Scientist: The target is a bacterial DUF5615 domain-containing protein: MKILIDMNLSPDWVKVFEKYDIEAVHWCNIGSPCEKDTVIMEWARDNKYIVFTHDLDFGSLLAATGMETPSVIQVRTQNILPTSIENLVIFALRQFASELDSGALVTVDKAQSRVRILPIRRD

The starting minibinder is: EEEEEDDDDDLWYRFSDEEFAPIFAELFSAVATYRRERRRGSEDAREAFRAFIKAIREAHDRLAEKYDNDDAYDFILDFIAEVIRRQ

The predicted pose of the binder on its target:
Amino acid sequence: MKILIDMNLSPDWVKVFEKYDIEAVHWCNIGSPCEKDTVIMEWARDNKYIVFTHDLDFGSLLAATGMETPSVIQVRTQNILPTSIENLVIFALRQFASELDSGALVTVDKAQSRVRILPIRRD
Amino acid sequence: EEEEEDDDDDLWYRFSDEEFAPIFAELFSAVATYRRERRRGSEDAREAFRAFIKAIREAHDRLAEKYDNDDAYDFILDFIAEVIRRQ
């Protein structure tokens, strides 16, 4: 499992994921901070990364394009600091590891996490 | 997990609700425009994507006034999927 951390999330997440033996990189070390979401998504697909984000953009892009990969894990909580939501995120990654490996959108919130299998279509 | 089969008609009805119909009409237009410009490989696809994301955020904010935030997002994803299915 390899995690690509979006520009809108702290680079501190890299050390959090490393603590759990999860490979992670932050986009700031890969490409332009102003890069288009479509380019970021294509890079993640081509390099087999799961996109970790707080924003609606990547899930919306998956819905609009019908892409089967990359998988996206999207936090929906108001507090996105690692110290506040670390356990919630790790639990969701473990709970949906199989789906994330095959192509899924996982949304993470305090009450529950949800999963949609890619490509996104009306159920 | 809840049963999904009852939600098909409810989701469609919600898209047609007078309170939300204008915002979903804007979202429909934004999705259609983005998909067209993307298929064409147009330089306008970037602006169309920005408009699409703006329409999603506006629809989400309006739905979240009445519905749970995660339900609101799921309604939007279902709407986008329905628009695509009808194309």

Colleague: All structures and effects on binding here are computational predictions, not measurements.

Scientist: Take p.Asp70Glu, p.Asp74Ser and p.Ile84Tyr, in the binder's fourth helix. Asp70 forms a salt bridge with target Arg76, Asp74 pairs with target Arg114 and Arg116, and Ile84 rests on target Ala64. Is this variant predicted to bind worse than the starting design?

Colleague: Yes, far worse, with no reliable placement on the target. Serine gives up a charge and tyrosine adds bulk, but the mutations can't be judged separately. The start remains the working design.

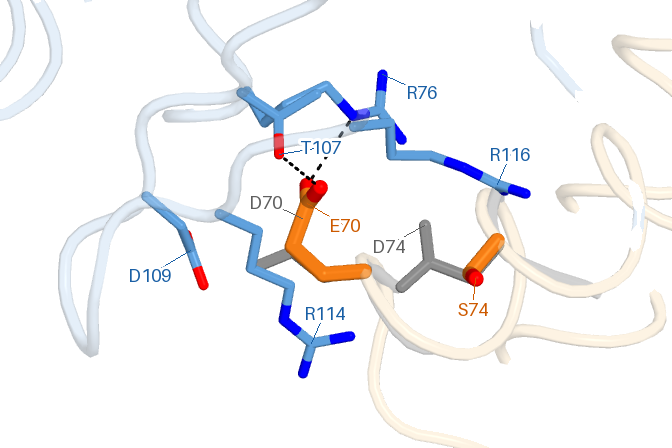
Binder mutations p.Asp70Glu and p.Asp74Ser near target Arg76, Arg114 and Arg116, with old side chains gray, new ones orange and target residues blue. These views use one predicted model apiece and draw its polar contacts as dashes; only those that persist from model to model count as bonds in the text.

Scientist: Binder Ile80, in the same helix, sits against target Ala63. After p.Ile80Leu, does the modelled binder attach better?

Colleague: No, about as before, so isoleucine stays. Leucine keeps that contact, suggesting that either hydrophobic shape fits.

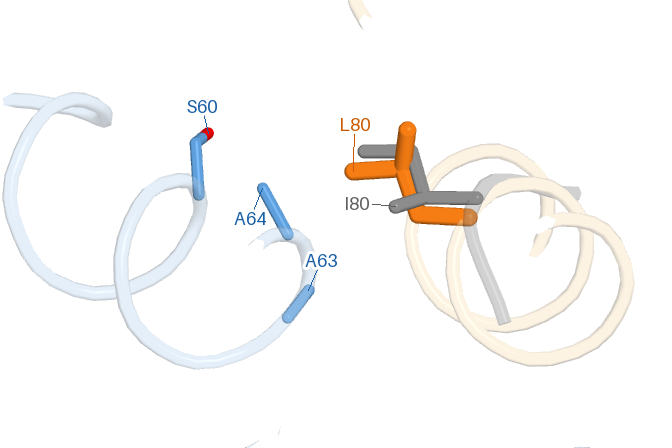
Binder mutation p.Ile80Leu beside target Ser60, Ala63 and Ala64.

Scientist: Consider p.Trp12Tyr, p.Asp74Glu and p.Ala81Leu. Binder Trp12, in the first helix, has no steady target contact, Asp74 has its arginine partners, and Ala81 nestles against target Arg121 and Arg122. Do these do anything to predicted binding?

Colleague: Yes, they weaken it greatly and are dropped. No dependable arrangement emerges. Leucine might crowd the arginines or glutamate overreach, though the cause is unresolved.

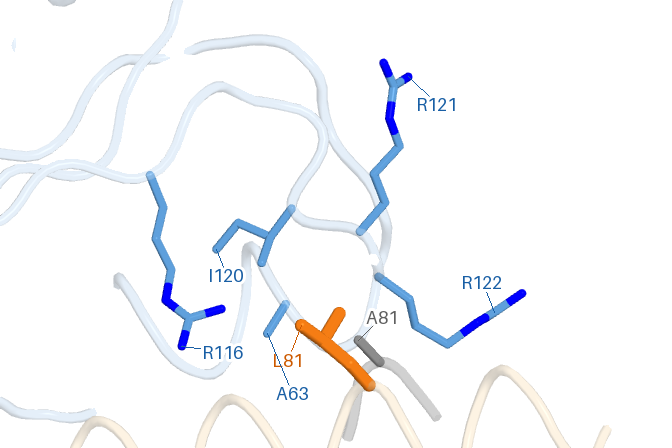
Binder mutation p.Ala81Leu near target Ile120, Arg121 and Arg122.

Scientist: Binder Asp68, in a loop, pairs with target Arg114, and the backbone of neighbouring Asn69 hydrogen-bonds to target Arg76. Is p.Asp68His with p.Asn69Asp a predicted improvement?

Colleague: No, a step backward. Histidine only grazes target Asp109, the new aspartate hardly reaches Arg76, and binder Tyr73 slips off target Arg76 and Thr107. Losing the salt bridge may contribute.

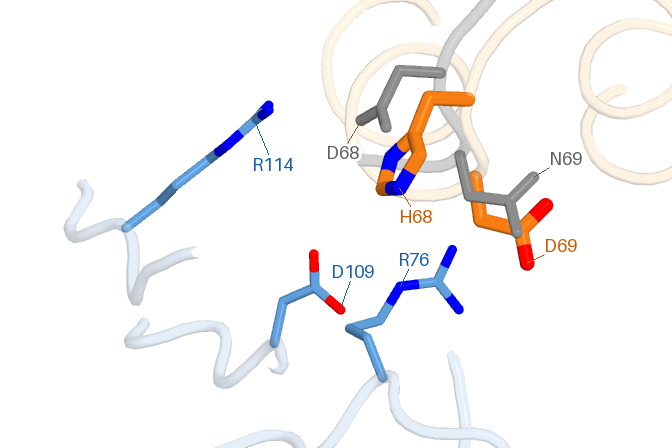
Binder mutations p.Asp68His and p.Asn69Asp near target Arg76, Asp109 and Arg114.

Scientist: Binder Asp78, in the fourth helix, forms a salt bridge with target Arg116. Comment on whether p.Asp78Asn favours binding.

Colleague: It is predicted to disfavour it. Asparagine hydrogen-bonds to target Arg116 and the Asp123 backbone, and touches Arg122. Since the side chain is nearly the same size, the missing charge probably matters.

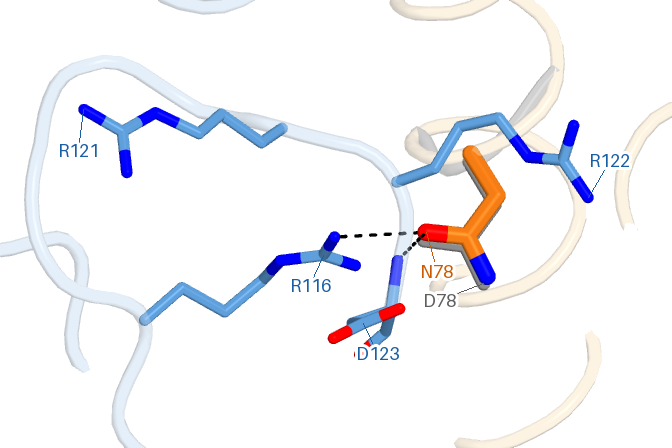
Binder mutation p.Asp78Asn beside target Arg116, Arg122 and Asp123.

Scientist: Now p.Leu11Ile, p.Tyr73Trp and p.Asp78Glu. Binder Leu11 brushes target Arg122, and Asp78 pairs with target Arg116. Tyr73, in the fourth helix, lies against target Leu56, Gln74, Arg76 and Thr107, hydrogen-bonding to Gln74. Is this variant computed to bind worse?

Colleague: Yes, far worse, and its position on the target is uncertain. Tryptophan could be too large for tyrosine's niche, but the other mutations may share responsibility.

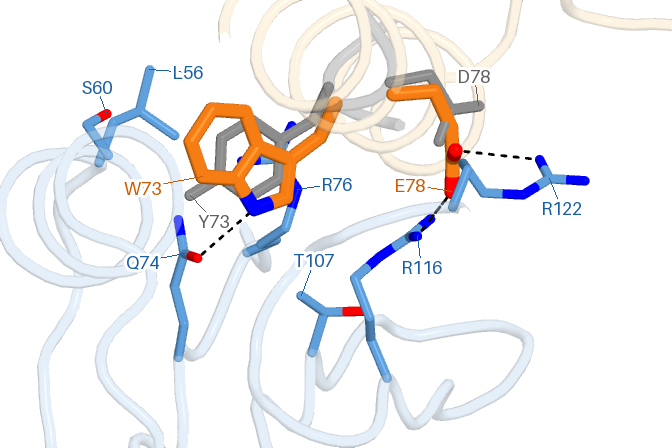
Binder mutations p.Tyr73Trp and p.Asp78Glu near target Leu56, Gln74, Arg76 and Arg116.

Scientist: Binder Arg38, in the second helix, leans on target Thr65, while Asp71, in the fourth, pairs with target Arg114. With p.Arg38Leu and p.Asp71Trp, is attachment expected to improve?

Colleague: No, the prediction is that it attaches less well. Both replacements merely skim those partners, and binder Asp68 also loses its bridge to Arg114. Leaving that arginine with less negative charge nearby is a plausible cost.

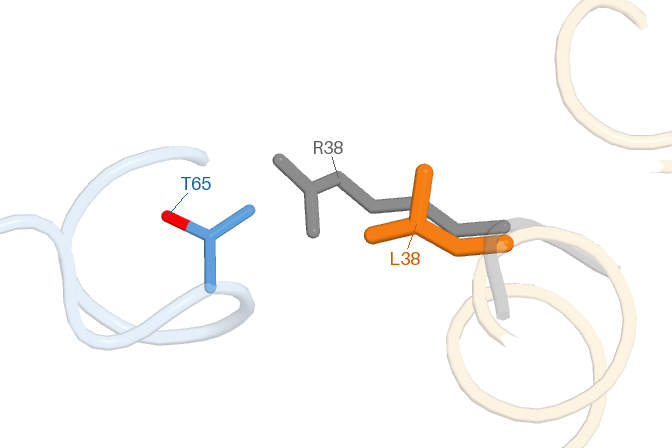
Binder mutation p.Arg38Leu beside target Thr65.

Scientist: Binder Ile56, in the third helix, touches target Ser60. Asp70 pairs with target Arg76 and hydrogen-bonds through its backbone to Arg114, while lying against the like-charged target Asp109. Do p.Ile56Val and p.Asp70Gly affect predicted binding?

Colleague: Yes, they strengthen it, and this becomes the working design. Valine meets target Leu56, and glycine just brushes Arg114. Binder Tyr73 trades its hydrogen bond to target Gln74 for bonds to Ser60, while binder His60 and Asn69 lose theirs to Arg76. Smaller side chains may let the helices settle differently. Relief of repulsion is less certain, because binder Asp68 now approaches Asp109.

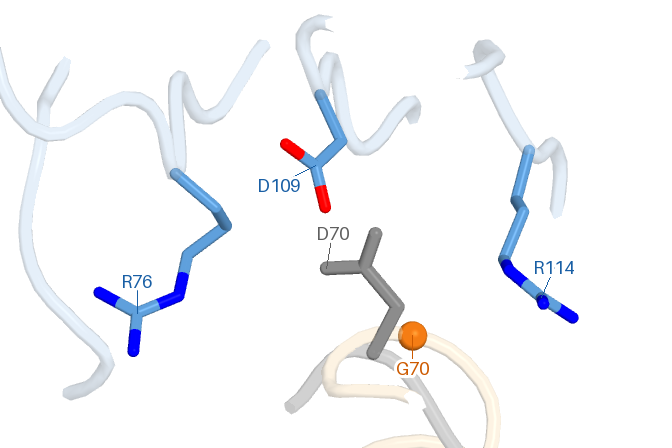
Binder mutation p.Asp70Gly near target Arg76, Asp109 and Arg114.

Scientist: In that design's fourth helix, Leu77 rests on target Arg116 and Ile120, and Glu82 grazes target Arg122. Is p.Leu77Ile with p.Glu82Pro a predicted improvement?

Colleague: No, a setback. Isoleucine contacts target Ala63 and Ile120, and proline's backbone hydrogen-bonds with that of Arg122. Binder Tyr73 loses its bonds to target Leu56 and Ser60, returning to Gln74. Both proline and beta-branched isoleucine suit helices less well than the residues they replace, so either might shift this one.

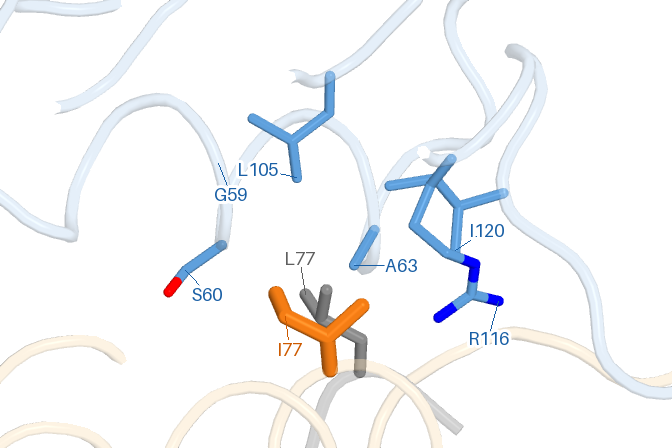
Binder mutation p.Leu77Ile near target Ala63, Arg116 and Ile120.

Scientist: Binder Ile53, in the third helix, presses against target Asp57. Does p.Ile53Leu favour or disfavour binding?

Colleague: It disfavours predicted binding. Leucine keeps the contact, although binder Ile80 comes away from target Ala64. The local contacts don't explain the loss.

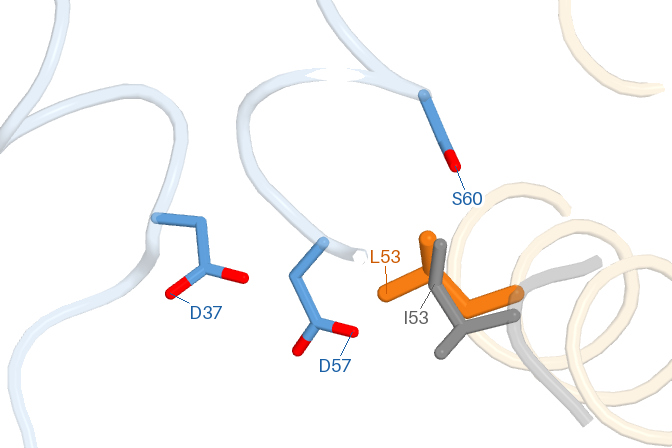
Binder mutation p.Ile53Leu near target Asp37, Asp57 and Ser60.

Scientist: Binder Arg46, also in the third helix, hydrogen-bonds to the backbone of target Cys34 and lies against the positive target Lys36. Is p.Arg46Asp predicted to bind worse than the working design?

Colleague: No, better, and it is carried forward. Aspartate forms a salt bridge with Lys36, and binder Glu82 gains one with target Arg122. Replacing repulsion with attraction probably outweighs the lost hydrogen bond.

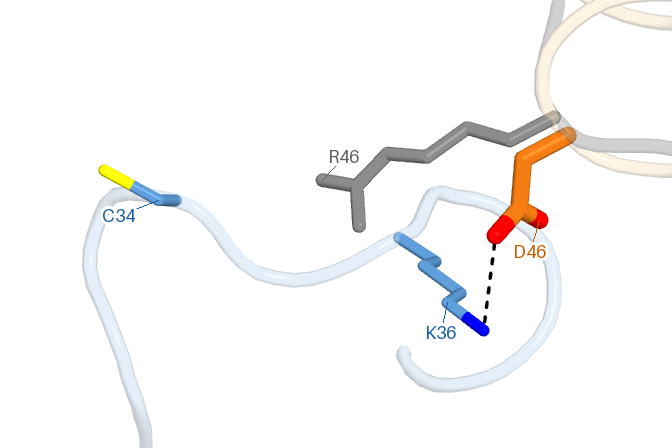
Binder mutation p.Arg46Asp beside target Cys34 and Lys36.

Scientist: Binder Tyr73 now touches target Leu56 and hydrogen-bonds to its backbone and to Ser60. After p.Tyr73Glu, does the modelled binder attach better?

Colleague: No, far less well. Glutamate still touches Leu56 and pairs with target Arg76, but those hydrogen bonds vanish, and binder Ala81 and Glu82 lose their respective contact and salt bridge with target Arg122. A new charge pair apparently can't replace tyrosine's ring and hydroxyl.

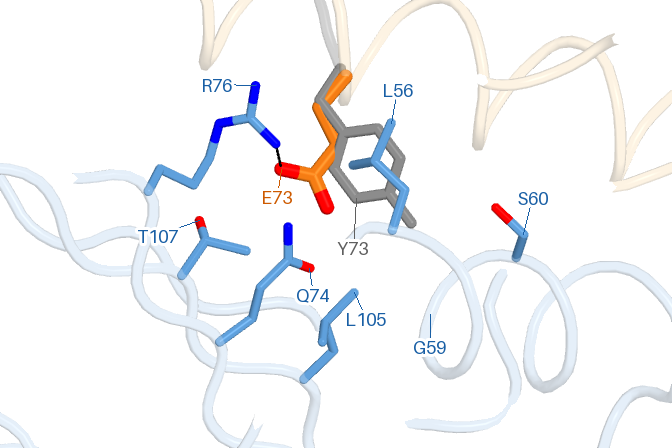
Binder mutation p.Tyr73Glu near target Leu56, Ser60 and Arg76.

Scientist: Binder Asp6 and Asp7 lie in a loop with no lasting target contact. Do p.Asp6Arg and p.Asp7Ala do anything to binding?

Colleague: Not really, the prediction is neutral, and they aren't kept. The replacements also stay clear of the target, which probably explains why the charge change matters so little.

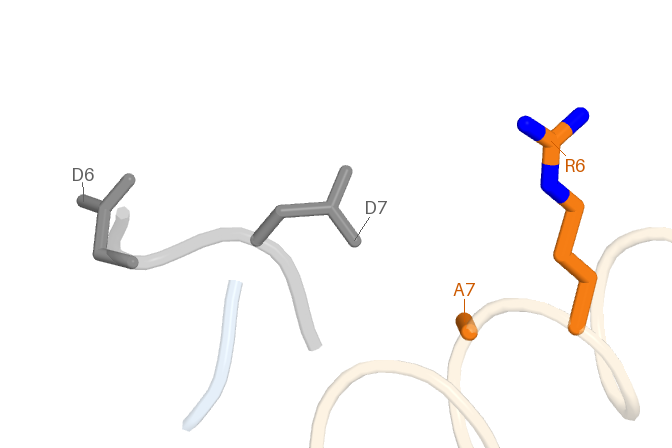
Binder mutations p.Asp6Arg and p.Asp7Ala, with the old binder laid onto the new pose and no target residue close enough to draw.

Scientist: Binder Val31, in the second helix, grazes target Ala64, and Gly70 skims target Asp109 and Arg114. Is p.Val31Phe with p.Gly70Ala a computed improvement?

Colleague: No, roughly equal, so the working design stands. Phenylalanine settles on Ala64, and alanine on target Thr107 and Arg114. Those gains may be offset as binder Tyr34 leaves target Leu61, Arg35 loses its hydrogen bond to Ala64, and binder Arg57 its bridge to target Asp57.

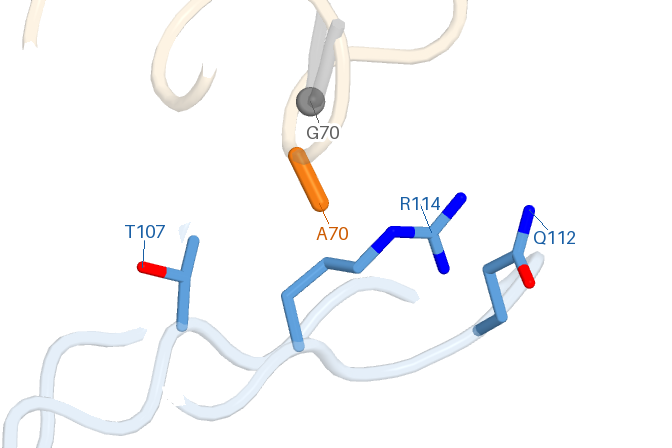
Binder mutation p.Gly70Ala near target Thr107, Gln112 and Arg114.

Scientist: Binder Tyr34, in the second helix, covers target Leu61 and Ala64. Comment on the effect of p.Tyr34Ile.

Colleague: It strongly disfavours predicted binding. Isoleucine scarcely reaches Ala64, binder Arg35 loses its bond to that residue's backbone, and binder Phe49 shifts from target Asp37 toward Thr38 and Thr65. This hydrophobic patch seems to need a ring's reach and breadth.

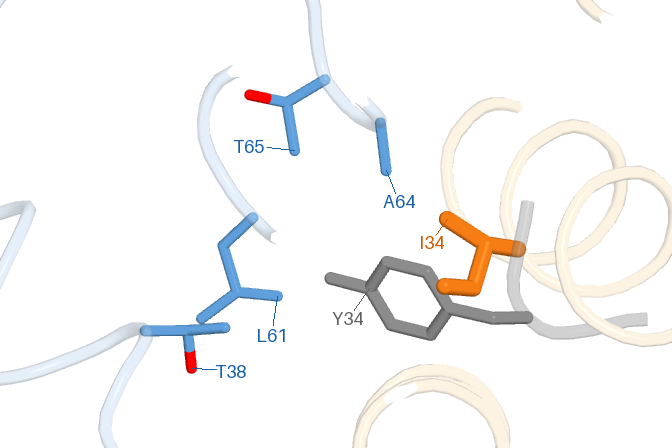
Binder mutation p.Tyr34Ile near target Leu61, Ala64 and Thr65.

Scientist: Take p.Ile53Leu with p.Glu82Arg. Binder Ile53 contacts target Asp57, and Glu82 pairs with target Arg122. Is this variant expected to bind worse?

Colleague: Yes, far worse. Leucine still meets Asp57, the new arginine faces the like-charged Arg122, and binder Arg57 loses a bridge to target Asp55. Leucine alone is unfavourable in the earlier working design, and repulsion probably adds to the damage.

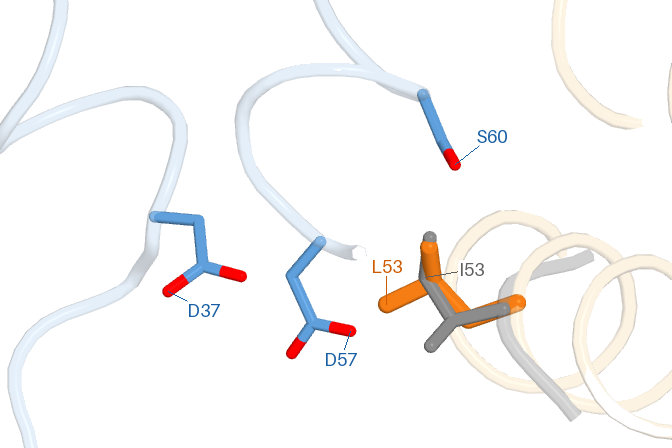
Binder mutation p.Ile53Leu with target Asp37, Asp57 and Ser60.

Scientist: Consider p.Val31Thr, p.Tyr34Phe and p.Arg38Tyr, all in the binder's second helix. Val31 brushes target Ala64, Tyr34 covers Leu61 and Ala64, and Arg38 leans on Thr65. Does the modelled binder attach better?

Colleague: Yes, it does, and this becomes the working design. Threonine makes no steady contact, phenylalanine covers target Leu61, Ala64 and Thr65, and tyrosine rests on target Thr38 and Thr65. Binder Arg35 gains a hydrogen bond to the Thr65 backbone, although the bridges from binder Asp46 to target Lys36 and binder Arg57 to target Asp55 disappear. Broader aromatic coverage may explain the gain, but no mutation is isolated.

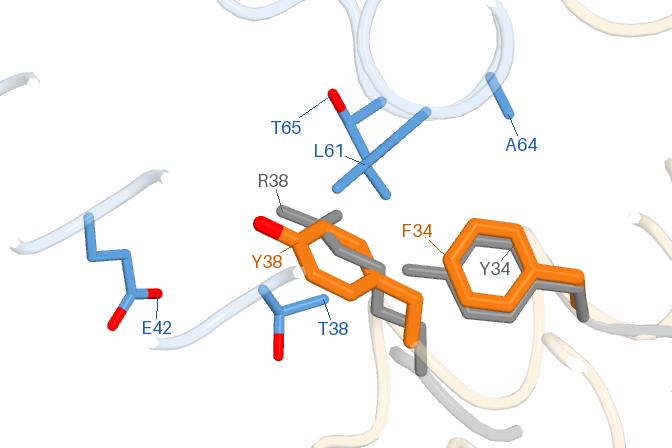
Binder mutations p.Tyr34Phe and p.Arg38Tyr near target Thr38, Leu61, Ala64 and Thr65.

Scientist: Which design is best overall?

Colleague: That one, which combines p.Val31Thr, p.Tyr34Phe, p.Arg38Tyr, p.Arg46Asp, p.Ile56Val and p.Asp70Gly. It is predicted to bind far better than the start, with a confidently modelled interface. Its sequence is: EEEEEDDDDDLWYRFSDEEFAPIFAELFSATATFRREYRRGSEDADEAFRAFIKAVREAHDRLAEKYDNGDAYDFILDFIAEVIRRQ

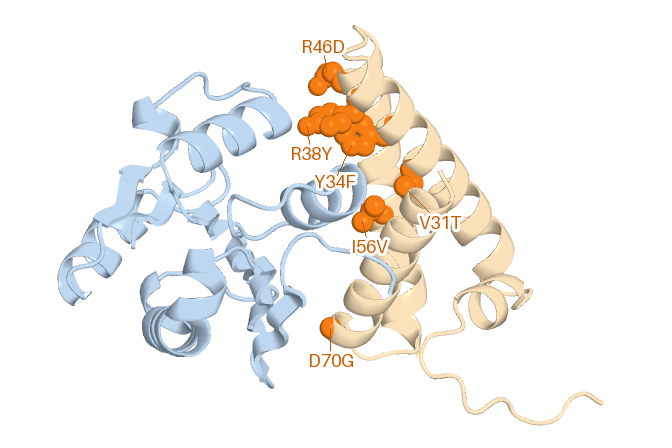
The whole final complex, with the target pale blue, the binder pale orange and side chains that differ from the start as orange spheres.

Scientist: What does this target want from a binder?

Colleague: The predictions favour hydrophobic coverage of the target helix running from Leu56 to Thr65. That means an aromatic ring at binder position 34, supported by Tyr38, Phe49, Phe52, Ile80 and Ile84. Binder position 73 does best with tyrosine, which both packs and hydrogen-bonds, and position 53 prefers isoleucine to leucine.

Around that patch, they favour complementary charges. Binder Asp68, Asp71 and Asp74 face target Arg114, Asp78 faces Arg116, and Glu82 faces Arg122, with the clearest evidence at Asp78. Binder Arg57 pairs with target Asp57. Small residues appear to suit binder positions 56 and 70, though that gain comes from changing both together.

The predictions argue against positive side chains beside target Lys36 and probably Arg122, against neutralising binder Asp78, and against giving up the rings at binder positions 34 and 73. Extra contacts or a new salt bridge are not enough when the surrounding fit suffers.